# Reading an antibody interface on a helix-turn-helix protein

The target, a helix-turn-helix domain protein from Aeoliella mucimassa: MTVPVSRRLLLSREEAAKQLGIGIRTLDAHIKLGNIAHVPMGRLIKLHPQELQRVADEGLPILCPSR

The starting antibody Fv, heavy and light chains: VH: QVQLKESGPGLVAPSQSLSITCTVSGFSDDDTFDSWIRQPPGKGLEWLGVIYDARNKDYNSAFLSRLSISKDNSKSQVFLKMNSLQTDDTAIYYCVRLETVEFLVWGAGTTVTVSS VL: DVLMTQTPLSLPVSLGDQASISCRSSQSVVNSYGNNYLEWYLQKPGQSPQLLIYKASNRFSGVPDRFSGSGSGTDFTLKINRVEAEDLGLYYCFQPLKRPATFGGGTKLEIK

Structure prediction before any mutation:
Amino acid sequence: MTVPVSRRLLLSREEAAKQLGIGIRTLDAHIKLGNIAHVPMGRLIKLHPQELQRVADEGLPILCPSR
Amino acid sequence: QVQLKESGPGLVAPSQSLSITCTVSGFSDDDTFDSWIRQPPGKGLEWLGVIYDARNKDYNSAFLSRLSISKDNSKSQVFLKMNSLQTDDTAIYYCVRLETVEFLVWGAGTTVTVSS
Amino acid sequence: DVLMTQTPLSLPVSLGDQASISCRSSQSVVNSYGNNYLEWYLQKPGQSPQLLIYKASNRFSGVPDRFSGSGSGTDFTLKINRVEAEDLGLYYCFQPLKRPATFGGGTKLEIK
């Protein structure tokens, strides 16, 4: 019995924000600042589940202006 | 232009509670991280905690048992409550807003003196 | 908690001097991607603090290029090339990554 590999390879921004317990704009800010890695797929931004695990393990910084 | 103004009690007796309100004026949206930072007289800064919303708060562990941060976006207000004050809680208390990851604004601070 | 140690505590200068302020953290403030989460703030007399440098080396908007930050891991430096009167005040380093977020004790930049 095998689990389909592609079923959970990537998360949407909305799914990732919900799992991390942060707002979608907060997730986008961290992606913009390089605090959270992403996978660009055309106009979409996706996230690996293992990146969410890294964030859970290491935490996220208090945001600083990106300017 | 966004401005922050802290309003607190000034003088508080030991063992009592502190409540400070940070009122945000000007145009601001709700996508904000709001922090409380204090500065004891003649000393450095001390981070107390941060709030995004009710489910996303974080506190300095030294204050965890006696500190509460909340906010009411409908009133453009951020709140700090600290229980069991002692004389070494005397400080200037600042609220700080990071809005839309672009704008960092500090309040002017409010002085709280804890004295019998 | 991460202890942030600044040296010197007081730095007397003449205007036009180069100034250098050290900040050392008791734990690494770098993540597994190599981001150095270290900020520098200036508090001018009678004012609230203002951000100068973020992620160890990036100047915040409007900060003059005479300010530069460097370092990695646990050892960081703020340099001011040709100190001006408006640069006088208290300088703080701050680490926002490791909870609780902590400030250094401050360095007073003052006239000799």
């Amino acid at each position: 019995m095998t689990v389909p590999v592609s079923r959970r390879l990537l998360l949407s921004r909305e799914e990732a924000a919900k799992q991390l317990g942060i707002g979608i704009r907060t997730l986008d800010a961290h992606i913009k600042l390089g605090n959270i890695a992403h996978v660009p797929m055309g106009r979409l931004i996706k996230l690996h589940p293992q990146e969410l695990q890294r964030v859970a393990d290491e935490g996220l910084p208090i945001l600083c202006p990106s300017r | 232009q966004v401005q922050l103004k802290e309003s607190g009690p000034g003088l508080v007796a030991p063992s009592q509670s502190l409540s400070i309100t940070c009122t945000v004026s000007g145009f601001s949206d709700d996508d904000t991280f709001d922090s409380w930072i204090r500065q004891p007289p003649g000393k450095g800064l001390e981070w107390l905690g941060v709030i995004y919303d009710a489910r996303n708060k974080d506190y300095n562990s030294a204050f965890l048992s006696r500190l509460s941060i909340s906010k009411d976006n409908s009133k453009s207000q951020v709140f700090l409550k600290m229980n069991s004050l002692q004389t070494d809680d005397t400080a200037i208390y600042y609220c700080v807003r990071l809005e839309t990851v672009e704008f960092l604004v500090w309040g002017a601070g409010t002085t709280v003196t804890v004295s019998s | 908690d991460v202890l942030m140690t600044q040296t010197p505590l007081s730095l007397p200068v003449s205007l036009g001097d180069q100034a250098s302020i050290s900040c050392r953290s008791s734990q690494s403030v770098v993540n597994s991607y190599g981001n150095n989460y270290l900020e520098w703030y200036l508090q001018k007399p009678g004012q609230s603090p203002q951000l100068l440098i973020y992620k160890a080396s990036n100047r915040f908007s409007g900060v003059p290029d005479r300010f530069s930050g460097s370092g990695s891991g646990t050892d960081f430096t703020l340099k001011i090339n040709r100190v001006e009167a408006e640069d006088l005040g208290l300088y703080y380093c701050f680490q926002p990554l490791k909870r609780p977020a902590t400030f250094g004790g401050g360095t007073k930049l003052e006239i000799k």

The site combines helical surfaces with an extended tail. At the start, the heavy chain meets the target helix around Arg25 to Leu33, the light chain's CDR-L1 loop meets target Glu51, Arg54 and Glu58, and both chains share the tail, Leu60 to Arg67. Numbering is sequential along each chain.

All structures and binding effects here are computed from modelled interfaces, not measured. Each design is built on the best so far, the incumbent, and its substitutions carry forward only if it beats that incumbent.

## The heavy chain at the helical face

Q: Could heavy T100V boost affinity for the target?

A: Yes, it is predicted to, and this design becomes the incumbent. Heavy Thr100 has no stable contact, whereas Val100 rests against target Ala29, Lys32 and Leu33. Heavy Val96 and Leu104 also pick up target Leu63. The added packing plausibly explains the gain, though not why the similarly shaped threonine fails to settle here.

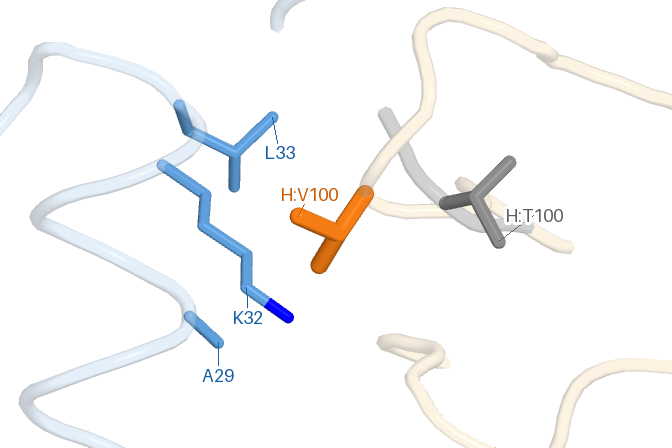
Heavy T100V by target Ala29, Lys32 and Leu33, with the old binder overlaid on the new pose; old side chains are gray, new ones orange and target residues blue. In every panel, a dashed line is a polar contact in that particular model; the text goes by what most predictions agree on, which may be fewer bonds.

Q: Does heavy V100A with light Y54T strengthen binding?

A: No, predicted binding weakens. Heavy Ala100 trades valine's helical patch for target Arg25 as the pose shifts. Light Tyr54 lies against target Pro65 and Arg67, hydrogen-bonding to the latter's backbone, while Thr54 only grazes the tail. Either smaller side chain could be responsible.

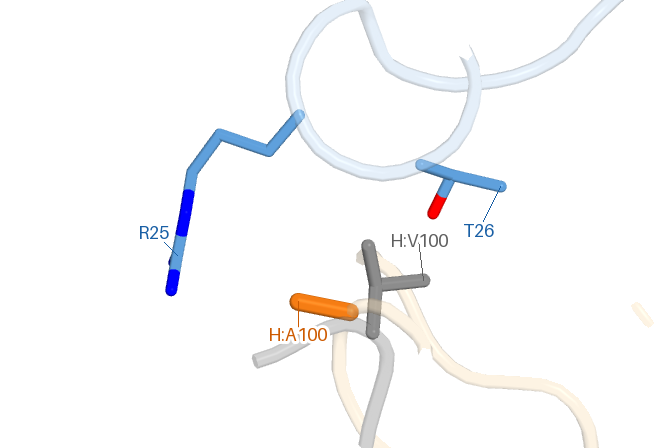
Heavy V100A near target Arg25 and Thr26, with the old binder overlaid on the new pose.

Q: Does heavy F33N/L98F raise, lower or preserve binding?

A: It lowers predicted binding. Heavy Phe33 covers target Thr26, Ala29, His30 and Leu33, but the small, polar Asn33 merely brushes target Leu63. Heavy Phe98 keeps leucine's contacts with target Leu63 and Cys64 but swaps Leu33 for Pro65. The binder moves, and uncovering the helix is a plausible cost.

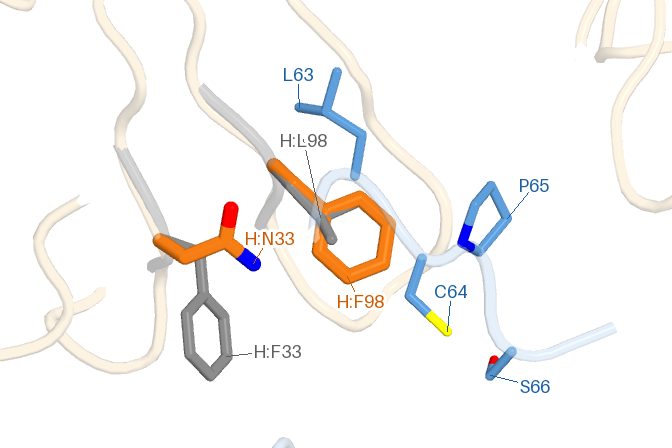
Heavy F33N/L98F by target Leu63 to Ser66, with the old binder overlaid on the new pose.

## CDR-L1 and the rim of the site

Q: Could heavy E102N with light Y33K boost affinity?

A: Yes, predicted affinity rises, giving a new incumbent. Light Tyr33 hydrogen-bonds to target Glu51; Lys33 forms a salt bridge instead, despite lying against the like-charged target Arg54. Heavy Glu102 only skims target Arg67, and Asn102 has no lasting contact. The charge pair is an attractive explanation, but neither substitution is tested alone.

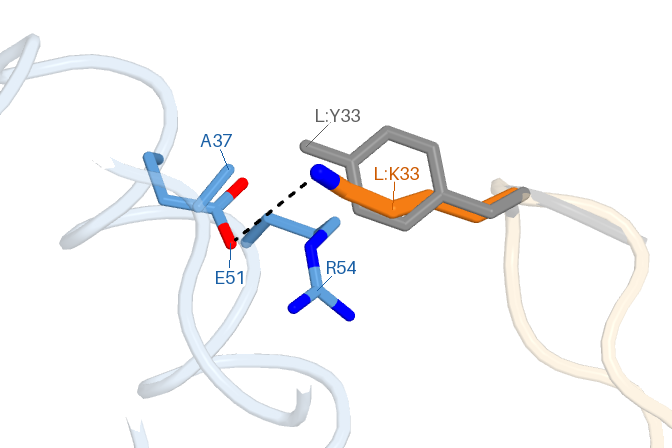
Light Y33K beside target Ala37, Glu51 and Arg54.

Q: Does heavy N56T with light N31S strengthen binding?

A: No, modelled binding stays about the same, so the incumbent stands. Heavy Thr56 touches and hydrogen-bonds to target Thr26 just as asparagine does. Light Ser31, like Asn31, hardly reaches target Arg54 and Glu58. These small polar side chains appear interchangeable here.

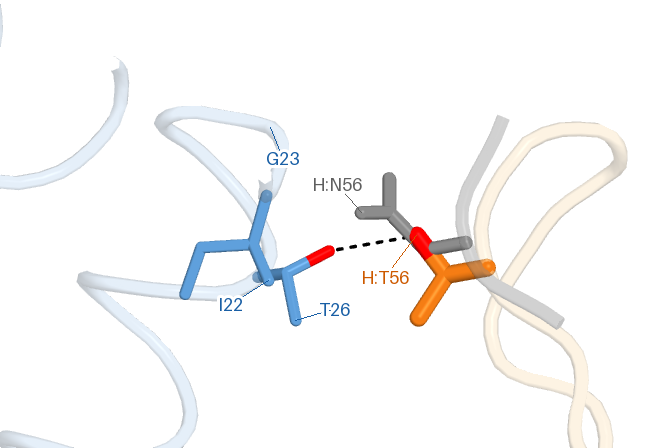
Heavy N56T beside target Ile22, Gly23 and Thr26.

Q: Does light S32L/R99K raise, lower or preserve binding?

A: It lowers predicted binding sharply. Light Leu32 lies against target Arg54 and Glu58 and keeps its backbone hydrogen bond to Glu58, but cannot replace the bond from serine's hydroxyl. Light Arg99 hydrogen-bonds to the backbone of target Leu60, whereas the shorter Lys99 finds no regular partner. Either lost bond, or both, may account for the drop.

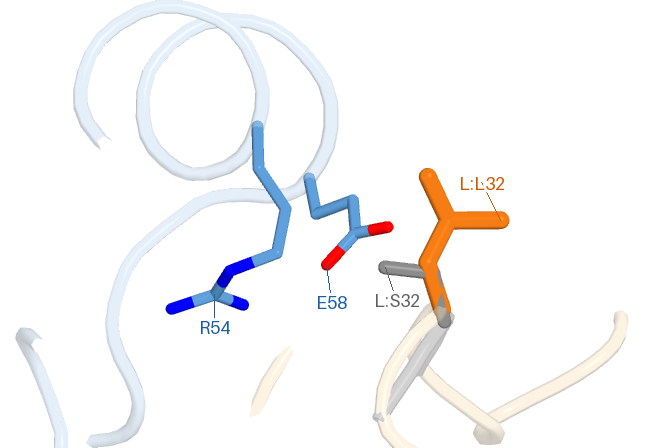
Light S32L beside target Arg54 and Glu58.

Q: Could heavy D30W with light Y37P boost affinity?

A: No, predicted affinity falls. Heavy Asp30 has little contact with target Arg25, and Trp30 engages nothing consistently. Light Tyr37 packs against target Pro61 and Cys64, while Pro37 only grazes Cys64. Losing that aromatic surface seems the likelier cause, and proline may also constrain the loop.

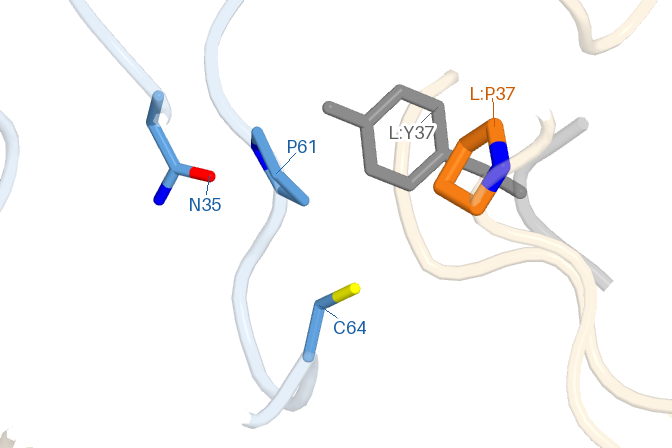
Light Y37P near target Asn35, Pro61 and Cys64.

Q: Does heavy V101F with light A101L strengthen binding?

A: No, computed binding stays level. Both larger side chains keep their predecessors' partners: target Lys32 for heavy Phe101, and target Ile62 for light Leu101. Heavy Phe33 gains contact with that isoleucine as heavy Trp47 loses it, so the bulk seems mostly to redistribute packing.

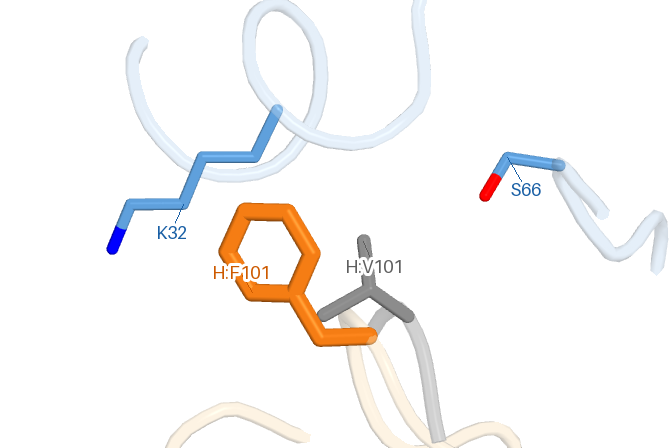
Heavy V101F near target Lys32 and Ser66.

Q: Does heavy D30R raise, lower or preserve binding?

A: It roughly preserves predicted binding. Heavy Asp30 and Arg30 both only brush target Arg25. A charge reversal beside arginine might seem costly, but the contact is probably too loose to matter in this design.

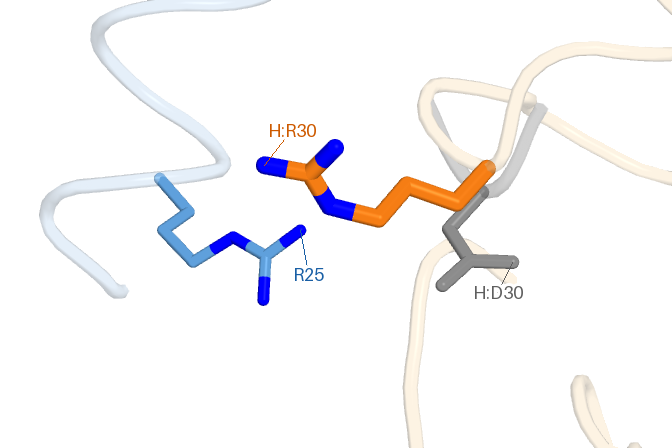
Heavy D30R near target Arg25.

## The light chain along the tail

Q: Could light Y37F boost affinity?

A: No, predicted affinity holds steady. Light Phe37 lies against target Pro61 and Cys64 just as tyrosine does. This lone substitution removes only the hydroxyl, suggesting that the ring does the work.

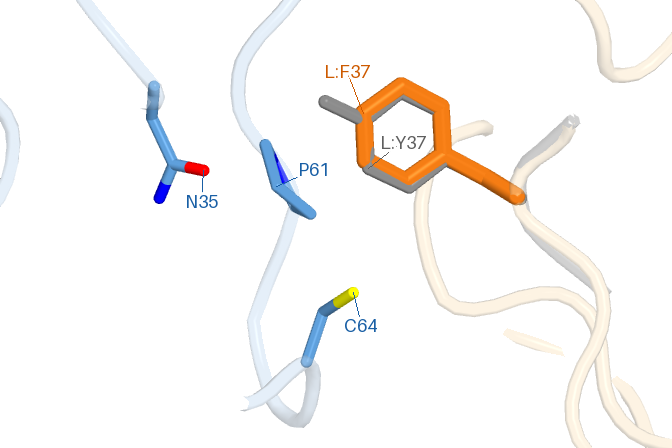
Light Y37F near target Asn35, Pro61 and Cys64.

Q: Does heavy V101F with light Y37E strengthen binding?

A: No, predicted binding is far weaker. The model cannot place the binder reliably, so new contacts are unknown. Heavy Val101 touches target Lys32 in the incumbent, and phenylalanine was tolerated there earlier. Suspicion therefore falls on light Glu37, which replaces the ring covering target Pro61 and Cys64 with a charge.

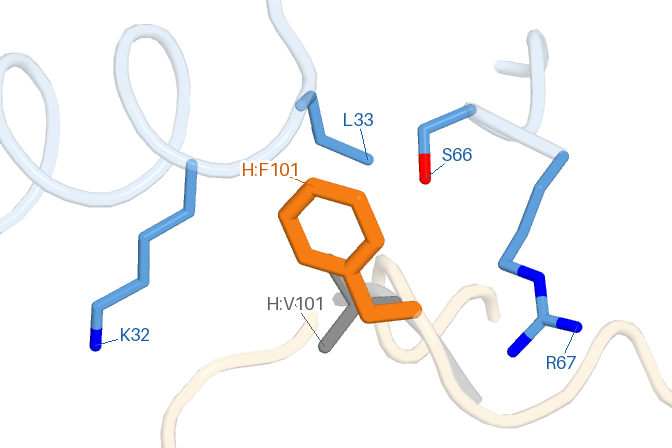
Heavy V101F near target Lys32, Leu33, Ser66 and Arg67, with the variant overlaid on the earlier pose.

Q: Does heavy L104W with light Y54R raise, lower or preserve binding?

A: It greatly lowers predicted binding, leaving no trustworthy pose. In the incumbent, heavy Leu104 meets target Leu63, and light Tyr54 runs along target Pro65, Ser66 and Arg67. Tryptophan could crowd the first contact and arginine could repel target Arg67, but their effects cannot be separated.

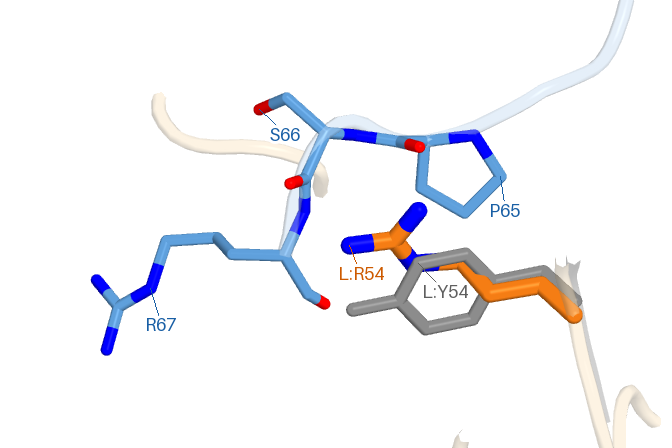
Light Y54R near target Pro65, Ser66 and Arg67, with the variant overlaid on the earlier pose.

Q: Could light K33Y/Y37I boost affinity?

A: No, predicted affinity drops steeply, and the pose is uncertain. Light Lys33's salt bridge to target Glu51 is removed, as is light Tyr37's ring against target Pro61 and Cys64. Earlier incumbents accommodate light Tyr33, so branched Ile37 is the stronger suspect, perhaps being a poor substitute for a flat ring.

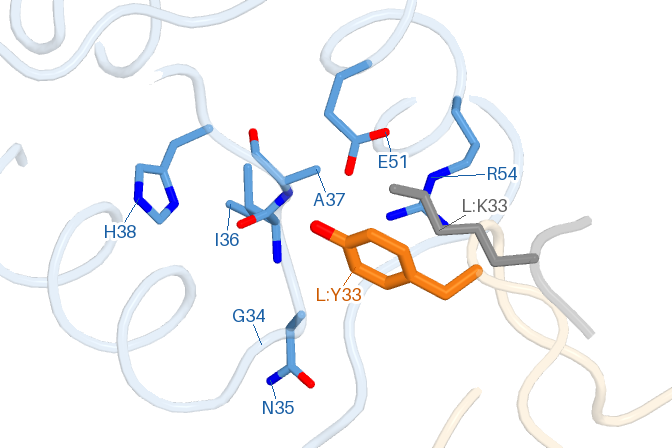
Light K33Y near target Ala37, Glu51 and Arg54, with the variant overlaid on the earlier pose.

Q: Does light Y54M strengthen binding?

A: No, modelled binding barely changes. Light Met54 keeps tyrosine's packing against target Pro65 and Arg67, but loses Ser66 and the hydrogen bond to Arg67's backbone. Heavy Leu104 gains target Pro65. A long, uncharged side chain appears sufficient here.

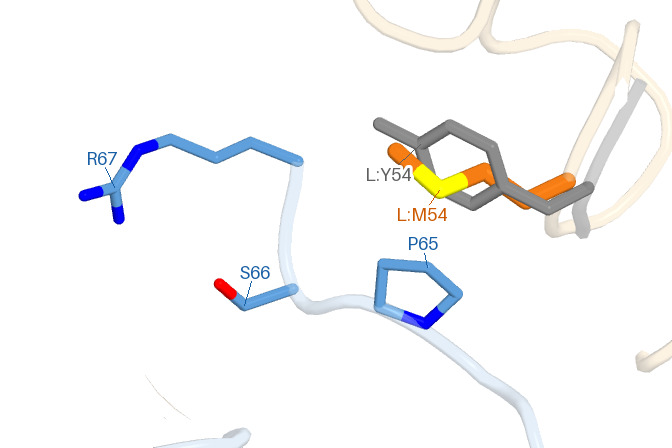
Light Y54M beside target Pro65, Ser66 and Arg67.

## CDR-H1, CDR-H2 and the helix

Q: Does heavy F33L/S35A raise, lower or preserve binding?

A: It lowers predicted binding by a wide margin. Heavy Leu33 abandons phenylalanine's patch on target Ala29, His30 and Leu33 for target Leu63. Heavy Ala35 loses serine's contact with that leucine, and heavy Leu104 and light Phe94 let go of it too. New light-chain hydrogen bonds to target Leu33 and Asn35 apparently cannot offset the disrupted core.

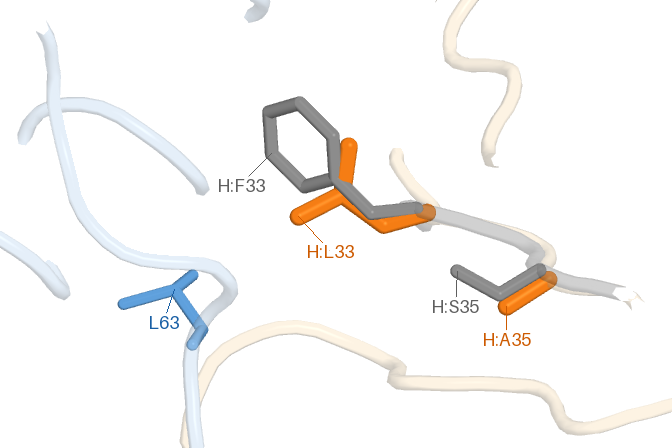
Heavy F33L/S35A near target Leu63, with the old binder overlaid on the new pose.

Q: Could heavy N56D/V100T boost affinity?

A: Yes, predicted affinity improves, and this design takes over as incumbent. Heavy Asp56 keeps asparagine's contacts with target Thr26, adding packing against Ile22 and a hydrogen bond to Gly23's backbone. A carboxylate suits exposed backbone amides near the start of a helix. Heavy Thr100 now holds valine's patch on target Ala29, Lys32 and Leu33, so either shape fits. The new contacts point to Asp56, though it is not tested alone.

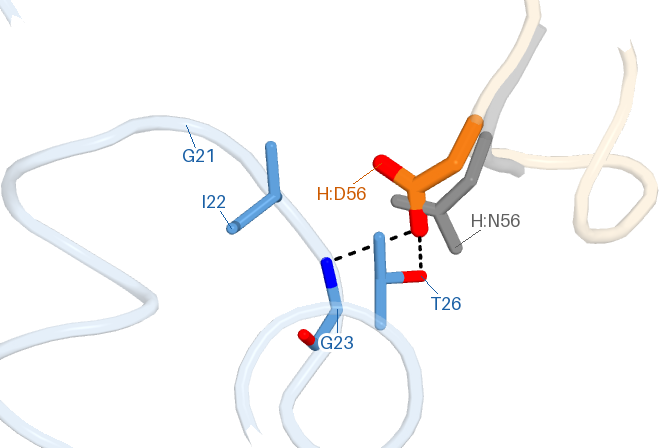
Heavy N56D beside target Gly21, Ile22, Gly23 and Thr26.

## What the target wants

That last design is the best overall, predicted to bind far better than the start, with a confidently modelled interface. It carries heavy N56D/E102N and light Y33K, with heavy Thr100 restored.

Its sequence: VH: QVQLKESGPGLVAPSQSLSITCTVSGFSDDDTFDSWIRQPPGKGLEWLGVIYDARDKDYNSAFLSRLSISKDNSKSQVFLKMNSLQTDDTAIYYCVRLETVNFLVWGAGTTVTVSS VL: DVLMTQTPLSLPVSLGDQASISCRSSQSVVNSKGNNYLEWYLQKPGQSPQLLIYKASNRFSGVPDRFSGSGSGTDFTLKINRVEAEDLGLYYCFQPLKRPATFGGGTKLEIK

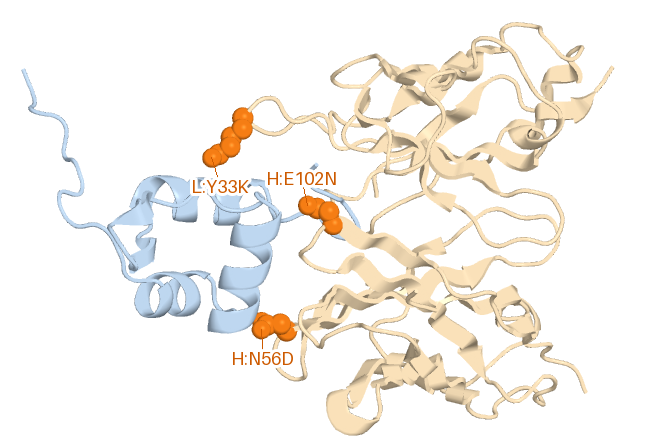
The final complex, with the target pale blue, the binder pale orange and side chains that differ from the start as orange spheres.

The predictions favor covering both the target's helical face, Thr26 to Leu33, and its tail, Pro61 to Arg67. On the helix, they favor heavy Phe33 and a small branched residue, valine or threonine, at heavy 100. Along the tail, they favor an aromatic ring at light 37, tyrosine or methionine at light 54, and keeping heavy Ser35, Leu98 and Leu104 around target Leu63.

Around this core, the favored designs match polar partners: heavy Asp56 with target Gly23 and Thr26, light Lys33 with target Glu51, light Ser32 with target Glu58, and light Arg99 with target Leu60's backbone. In the final model, heavy Asn102 also hydrogen-bonds to target Ser66, and heavy Asp30 and Asp31 pair with target Arg25 and Lys32.

Much of the evidence comes from paired substitutions, so individual roles remain inferences. With that caution, the predictions argue against removing the rings at heavy 33 or light 37, shrinking heavy 100, putting a short or positive side chain at light 54, or giving up the hydrogen bonds of light Ser32 and Arg99.